Biochemist: How does a helical binder cover exposed hydrophobic side chains while also satisfying the charged and polar groups beside them? That is the problem at this site on archaeal elongation factor 1-beta.

The target sequence is: MGQIVAAYDLMPESTEVNLEAVVKKIRGIVPKGVQVLDHKILPVAFGLKKINIGFSINDENETAGSDLENALSSLPGIENIECVSSTLL

The starting minibinder, 92 residues long, is: SLRERKKNRIFALALRAAAALKAMQEGEDVEEKQELLEELMERMYEILQEMGGGEEEMDELLEELEDELEDESMKQLVQQLKIVFRVKAKQQ

Structural biologist: The site is mostly strands, with target Pro43, Val44 and Ala45 leading to a loop bearing Phe46, and acidic Glu79 and Glu82 on another stretch. Every structure and binding outcome here is computed, not measured.

Biochemist: Take Q34V, in helix 2. Binder Gln34 touches target Phe46 and hydrogen-bonds to its backbone.

Structural biologist: That comes out far ahead in the prediction and becomes the baseline, the design to build on and compare against. Val34 rests on target Pro43, while binder Met24 shifts to target Val44. A compact hydrophobic group probably suits this nonpolar strand better than an amide.

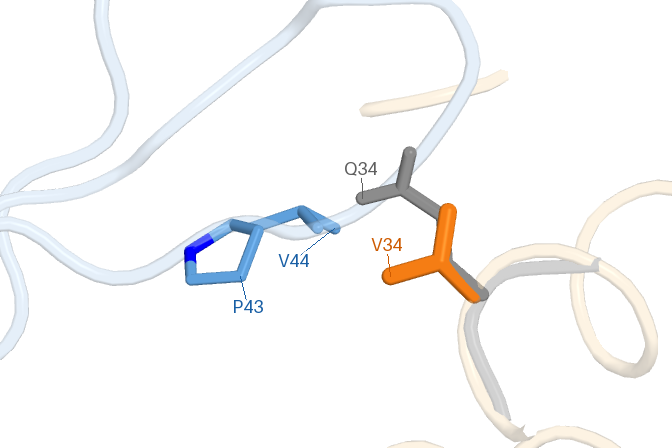
Q34V beside target Pro43 and Val44, with the old side chain gray (overlaid on the new pose), the new one orange and target residues blue. Here and below, any dashes link polar atoms that lie close in one sampled model; the text counts only contacts that most of the models share.

Biochemist: What about I83L+K88A, in helix 4? Ile83 contacts target Met11, Glu79 and Asn80, and Lys88 lies against target Phe46.

Structural biologist: The calculation strongly disfavors the pair. No reliable arrangement emerges, so contacts cannot tell us which mutation is responsible.

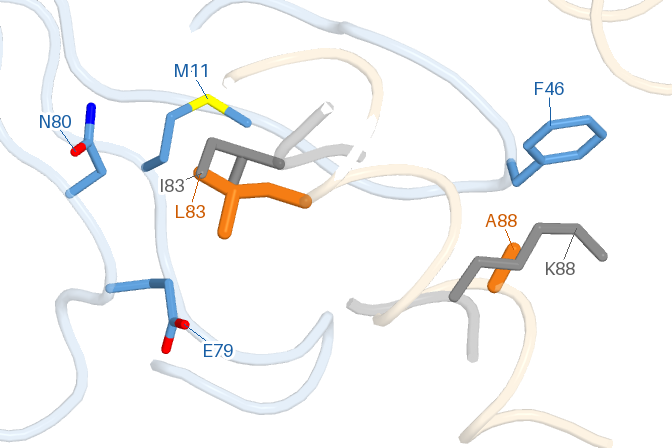
I83L+K88A with target Met11, Phe46, Glu79 and Asn80.

Biochemist: And M24W+K88L? Met24, in helix 1, touches target Val44, and Lys88 meets target Phe46.

Structural biologist: It comes out far behind, with no dependable placement. Tryptophan might crowd the strand, but its effect cannot be separated from the leucine's.

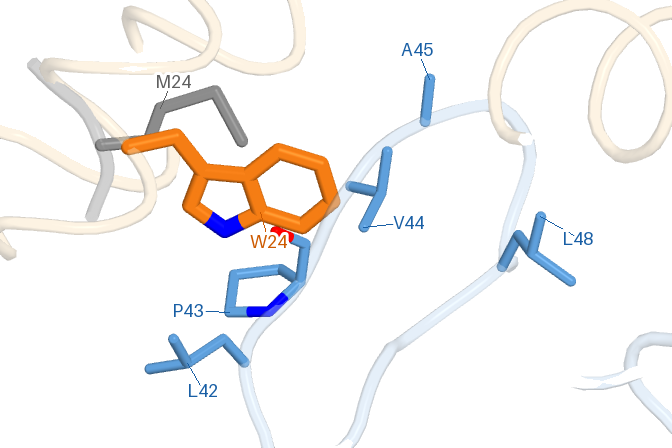
M24W overlaid on the earlier pose, near target Pro43, Val44 and Ala45.

Biochemist: In E38Y+I83Y, Glu38 starts against target Ala45 and Phe46, bonding to the latter's backbone, and Ile83 against target Met11, Glu79 and Asn80. What happens?

Structural biologist: This step is heavily disfavored, and the complex is too uncertain to read. Two bulky rings may simply not fit.

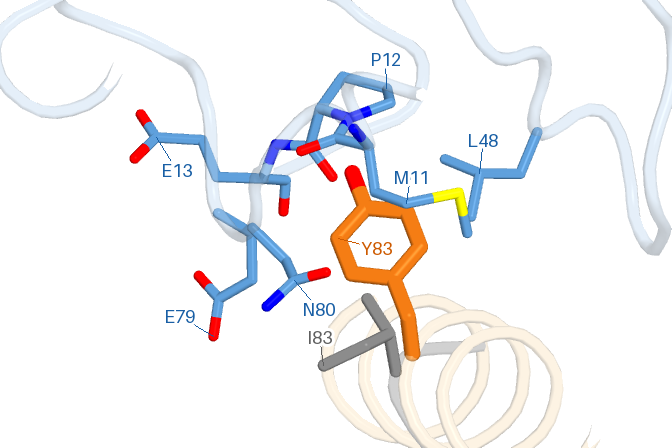
I83Y overlaid on the earlier pose, near target Met11, Glu79 and Asn80.

Biochemist: How does L37F+V87W fare? Leu37 covers target Val44 and Ala45, while Val87 touches target Glu13 and Leu48.

Structural biologist: Far behind in the prediction. Phe37 keeps the same partners, and Trp87 reaches target Ser14 and Thr15 as well as Leu48. The added bulk perhaps disturbs how the helices sit.

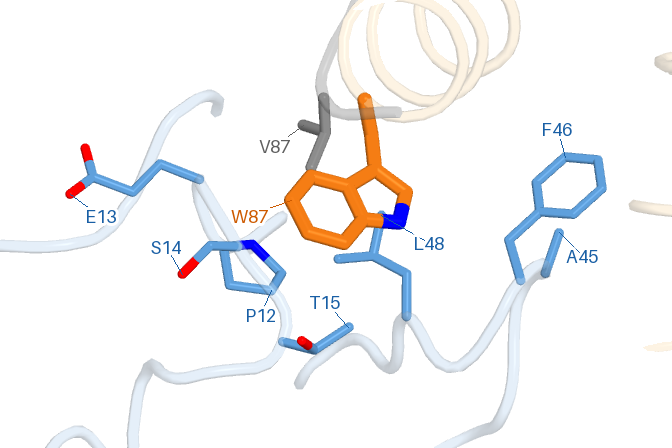
V87W with target Ser14, Thr15 and Leu48.

Biochemist: Consider Q76H+V87M. Gln76 lies against target Glu82 and bonds to the Cys83 backbone; Val87 meets target Glu13 and Leu48.

Structural biologist: The calculation disfavors it. His76 touches target Val84 instead, and Met87 retains only target Leu48. Losing either set of contacts could account for that.

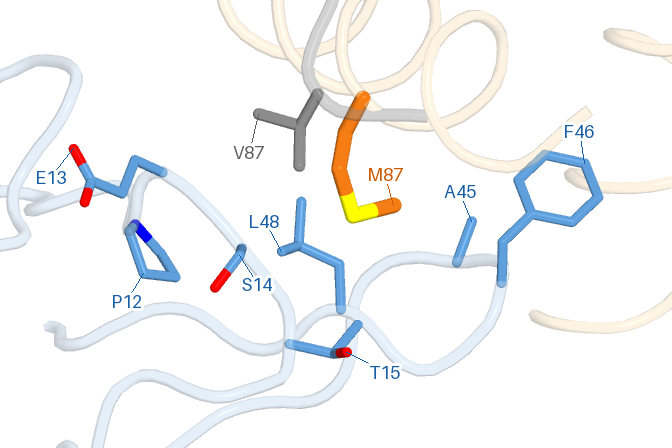
V87M with target Glu13 and Leu48.

Biochemist: What of E42L+Q80R? Binder Glu42 touches target Phe46, and binder Gln80 contacts target Met11 while hydrogen-bonding to Asp9 and Lys50.

Structural biologist: It falls far behind the baseline. Leu42 still touches target Phe46, and Arg80 forms a salt bridge with target Glu82, but binder Gln25 and Gln76 lose hydrogen bonds. One new charge pair apparently cannot offset the other changes.

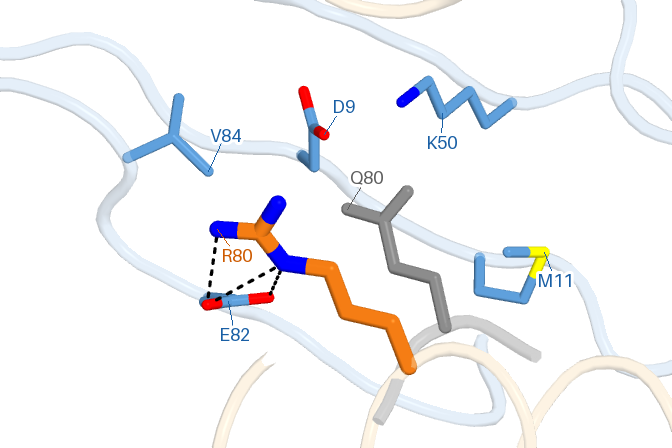
Q80R with target Asp9, Met11, Lys50 and Glu82.

Biochemist: And E55P+Q76K? Glu55, in helix 3, has no stable target partner, whereas Gln76 meets target Glu82 and the Cys83 backbone.

Structural biologist: The prediction is about level, so the baseline stays. Lys76 reproduces the glutamine's contacts without a salt bridge, and Pro55 makes no lasting contact, which may explain the tie.

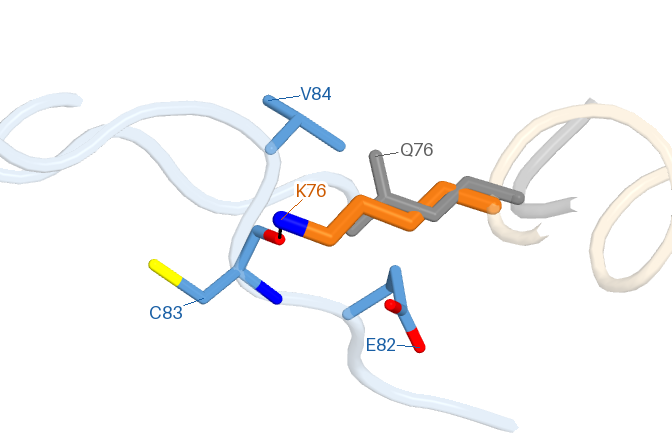
Q76K with target Glu82, Cys83 and Val84.

Biochemist: How does I83N+Q91R compare? Ile83 rests on target Met11, Glu79 and Asn80, while Gln91, also in helix 4, touches target Ser14 and bonds to the Thr15 backbone.

Structural biologist: It comes out far behind in the prediction. Asn83 keeps target Met11 and hydrogen-bonds to Asn80 but leaves Glu79, Arg91 bonds to the target Phe46 backbone, and binder Gln80 loses contact with target Met11. An amide may cover that methionine less well than isoleucine does, though the arginine could share the blame.

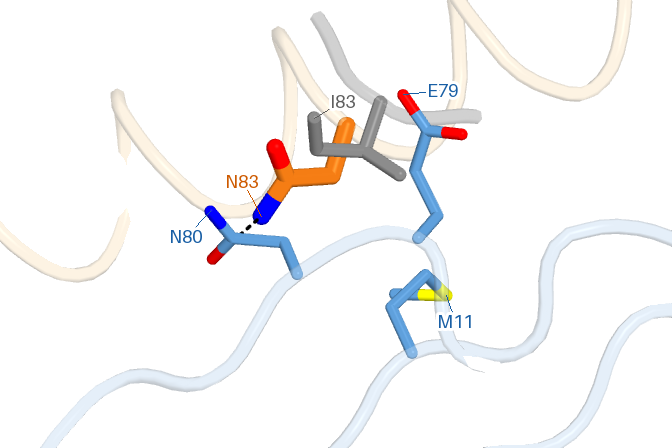
I83N with target Met11, Glu79 and Asn80.

Biochemist: Then Q25R+Q76N? Gln25, in helix 1, hydrogen-bonds to target Lys50, and Gln76 again starts at target Glu82 and Cys83.

Structural biologist: Strongly favored by the calculation, and both mutations enter the baseline. Arg25 forms a salt bridge with target Glu82 and touches target Val84. Asn76 hydrogen-bonds to target Asn80 and Glu82, while binder Gln80 switches its bonding from target Asp9 and Lys50 to Asn80. The gain plausibly reflects this reorganized polar network.

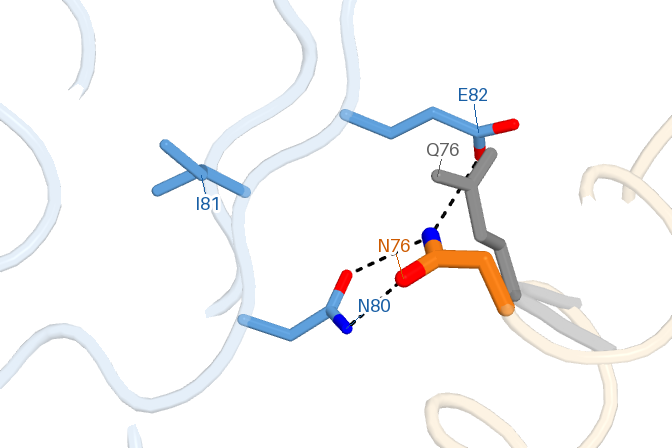
Q76N near target Asn80 and Glu82, with the old binder overlaid on the new pose.

Biochemist: What does R43K do? Binder Arg43, in helix 2, has no consistent contact with the target.

Structural biologist: It comes out about even and is not kept. Lysine finds no steady partner either, so the swap presumably goes unnoticed at the interface.

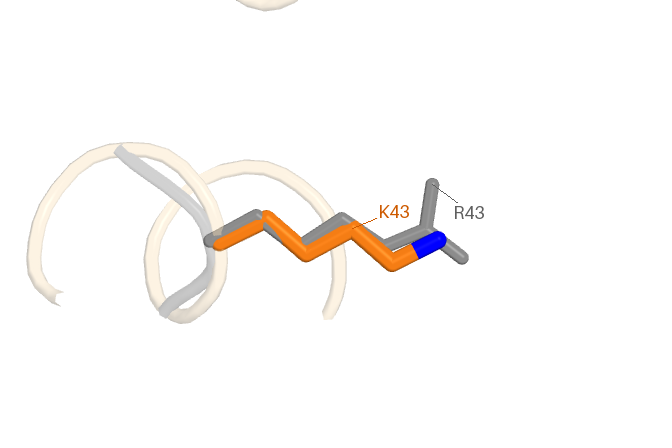
R43K, with no target residue close enough to draw.

Biochemist: And N76Q? Asn76 currently bonds to target Asn80 and Glu82.

Structural biologist: That lands far behind in the prediction. Gln76 returns to the target Cys83 backbone, and Arg25 loses its salt bridge, ending up near the like charge of target Lys50. This isolates position 76: with Arg25 present, the shorter amide matters, probably by keeping the network aligned.

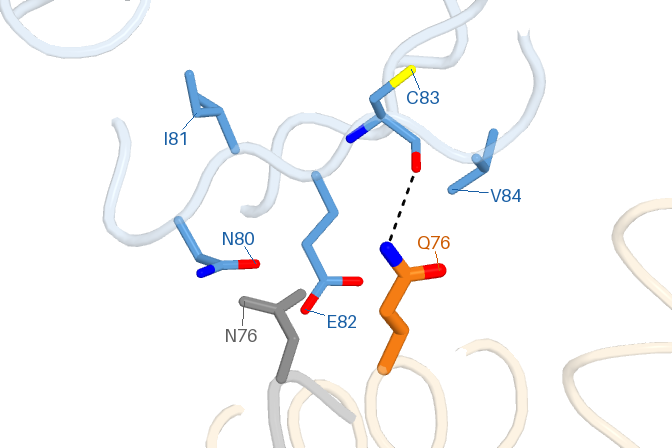
N76Q with target Asn80, Glu82 and Cys83.

Biochemist: How about V34I+I83L? Val34 sits on target Pro43 and Val44, and Ile83 on target Met11 and Glu79.

Structural biologist: The pair is disfavored. Ile34 touches only target Pro43, while Leu83 adds target Glu13 and Leu48. Leucine's different branching may shift the fit despite reaching more residues, though neither mutation appears alone.

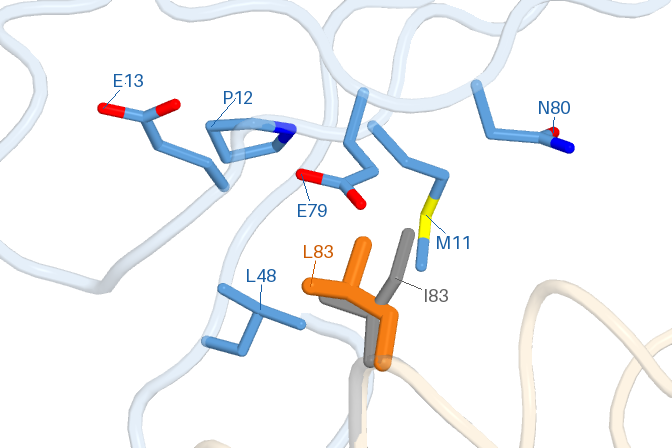
I83L with target Met11, Glu13, Leu48 and Glu79.

Biochemist: And V34I+K88A, starting from those same Val34 contacts and with Lys88 against target Phe46?

Structural biologist: This comes out ahead and becomes the baseline. Ile34 covers target Pro43 and Val44, and both Ala88 and binder Gln91 touch target Phe46. Snugger packing may help, but the credit belongs to the pair. Each mutation falls behind alongside I83L, which casts suspicion on that leucine.

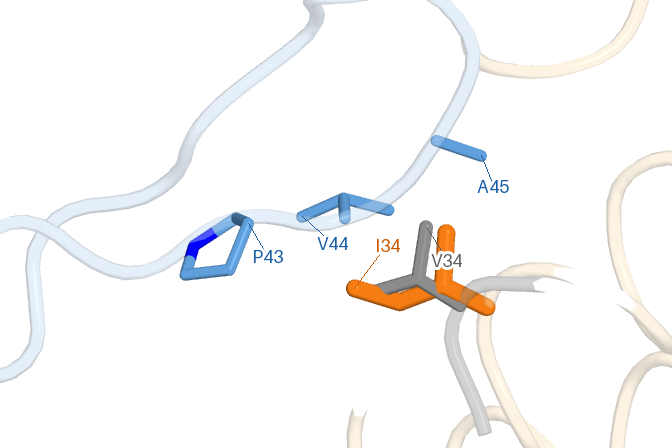
V34I with target Pro43, Val44 and Ala45.

Biochemist: What about L77V? Leu77, in helix 4, only grazes target Glu82.

Structural biologist: The calculation has no real preference, and the baseline stands. Val77 has no persistent target contact, suggesting a peripheral position, although binder Gln79 loses a hydrogen bond to target Asn80.

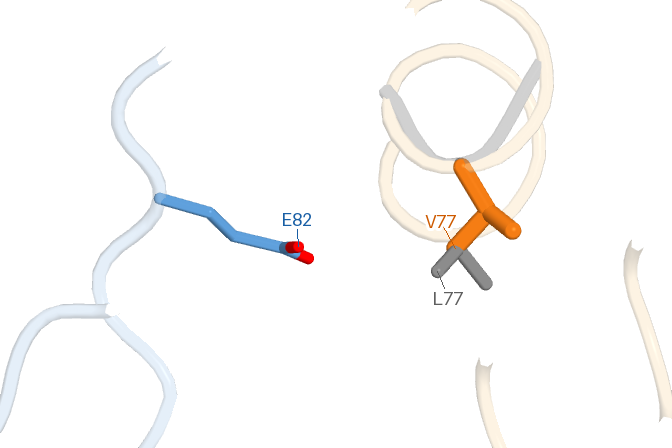
L77V with target Glu82.

Biochemist: Take Q80R+A88P. Binder Gln80 touches target Met11 and bonds to Asn80 and Glu82; Ala88 meets target Phe46.

Structural biologist: It is strongly disfavored, without a trustworthy model of the complex. Proline could distort helix 4, and arginine could disrupt the polar network.

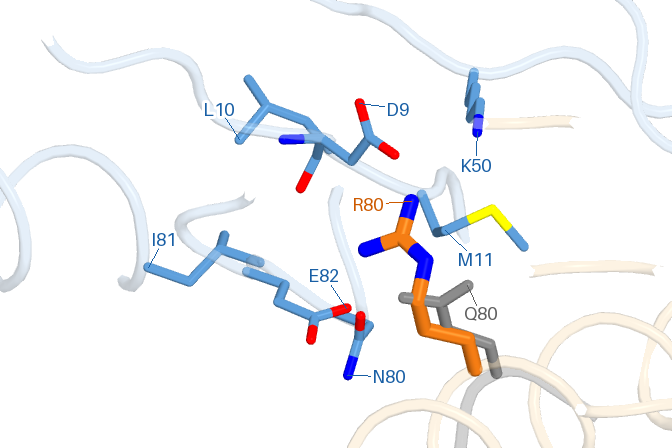
Q80R overlaid on the earlier pose, near target Met11, Asn80 and Glu82.

Biochemist: And E38I+A88V? Both original residues touch target Phe46, with Glu38 also bonding to its backbone and contacting target Ala45.

Structural biologist: Far behind in the prediction, and the binder's placement is unresolved. Isoleucine's side chain cannot hydrogen-bond, and both replacements are beta-branched, which may strain these helical positions.

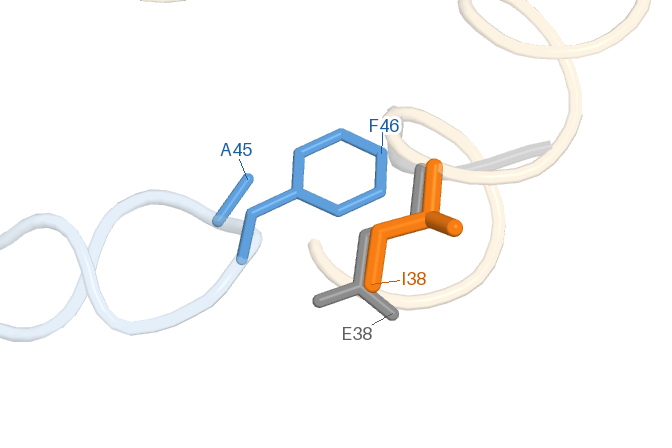
E38I overlaid on the earlier pose, near target Ala45 and Phe46.

Biochemist: What happens with R25Q+S73E? Arg25 pairs with target Glu82 and touches target Val84, while binder Ser73, in helix 4, just brushes that glutamate.

Structural biologist: The calculation disfavors this step by a wide margin. Gln25 returns to target Lys50, Glu73 has no steady partner, and binder Asn76 and Gln80 lose their bonds to target Asn80. Removing the salt bridge and adding an acid near target Glu82 may both hurt.

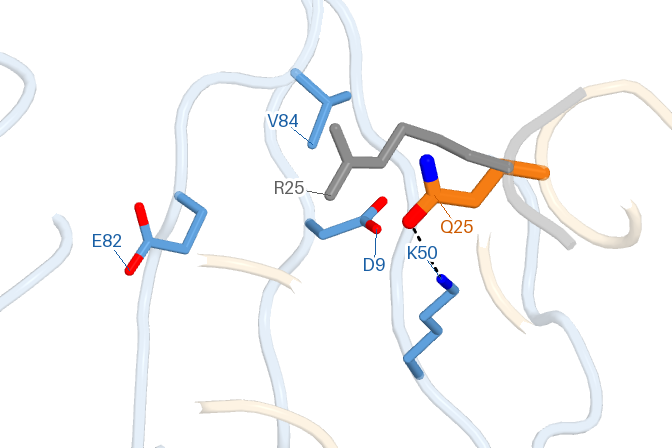
R25Q with target Asp9, Lys50, Glu82 and Val84.

Biochemist: Which design is best overall?

Structural biologist: The one carrying Q25R+Q34I+Q76N+K88A, which comes out far ahead of the start and has a confidently predicted interface.

Its sequence is: SLRERKKNRIFALALRAAAALKAMREGEDVEEKIELLEELMERMYEILQEMGGGEEEMDELLEELEDELEDESMKNLVQQLKIVFRVAAKQQ

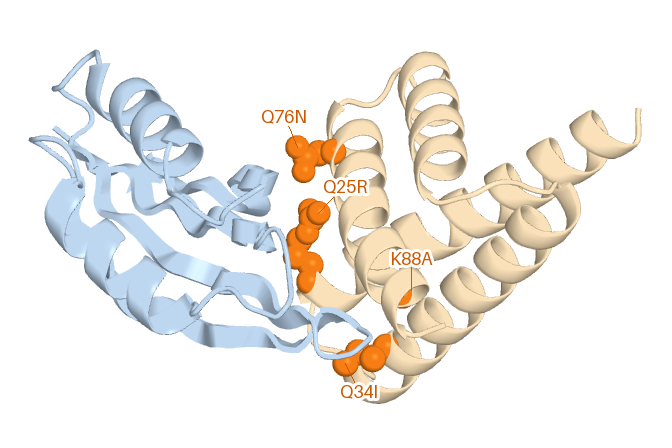
The whole final complex, with the target pale blue, the binder pale orange and the side chains that differ from the start as orange spheres.

Biochemist: So what does this target want from a binder?

Structural biologist: The predictions favor modestly sized hydrophobic side chains on the nonpolar patches. Binder Met24, Leu37 and valine or isoleucine at 34 cover target Pro43 through Ala45, Ile83 sits on target Met11, and Val87 on target Leu48. Target Phe46 is surrounded by binder Met41, Glu42, Val84 and Ala88, with binder Glu38 and Gln91 bonding to its backbone.

On the acidic stretch, they favor binder Arg25 paired with target Glu82, Arg86 paired with target Glu79, and the amides of binder Asn76 and Gln80 bonding to target Asn80. Lengthening Asn76 to glutamine is the clearest thing to avoid. The other warnings come from paired mutations and are less certain: aromatic rings at binder positions 24, 37, 38 or 87, replacing Ile83, arginine at 80, an acid at 73, and proline at 88.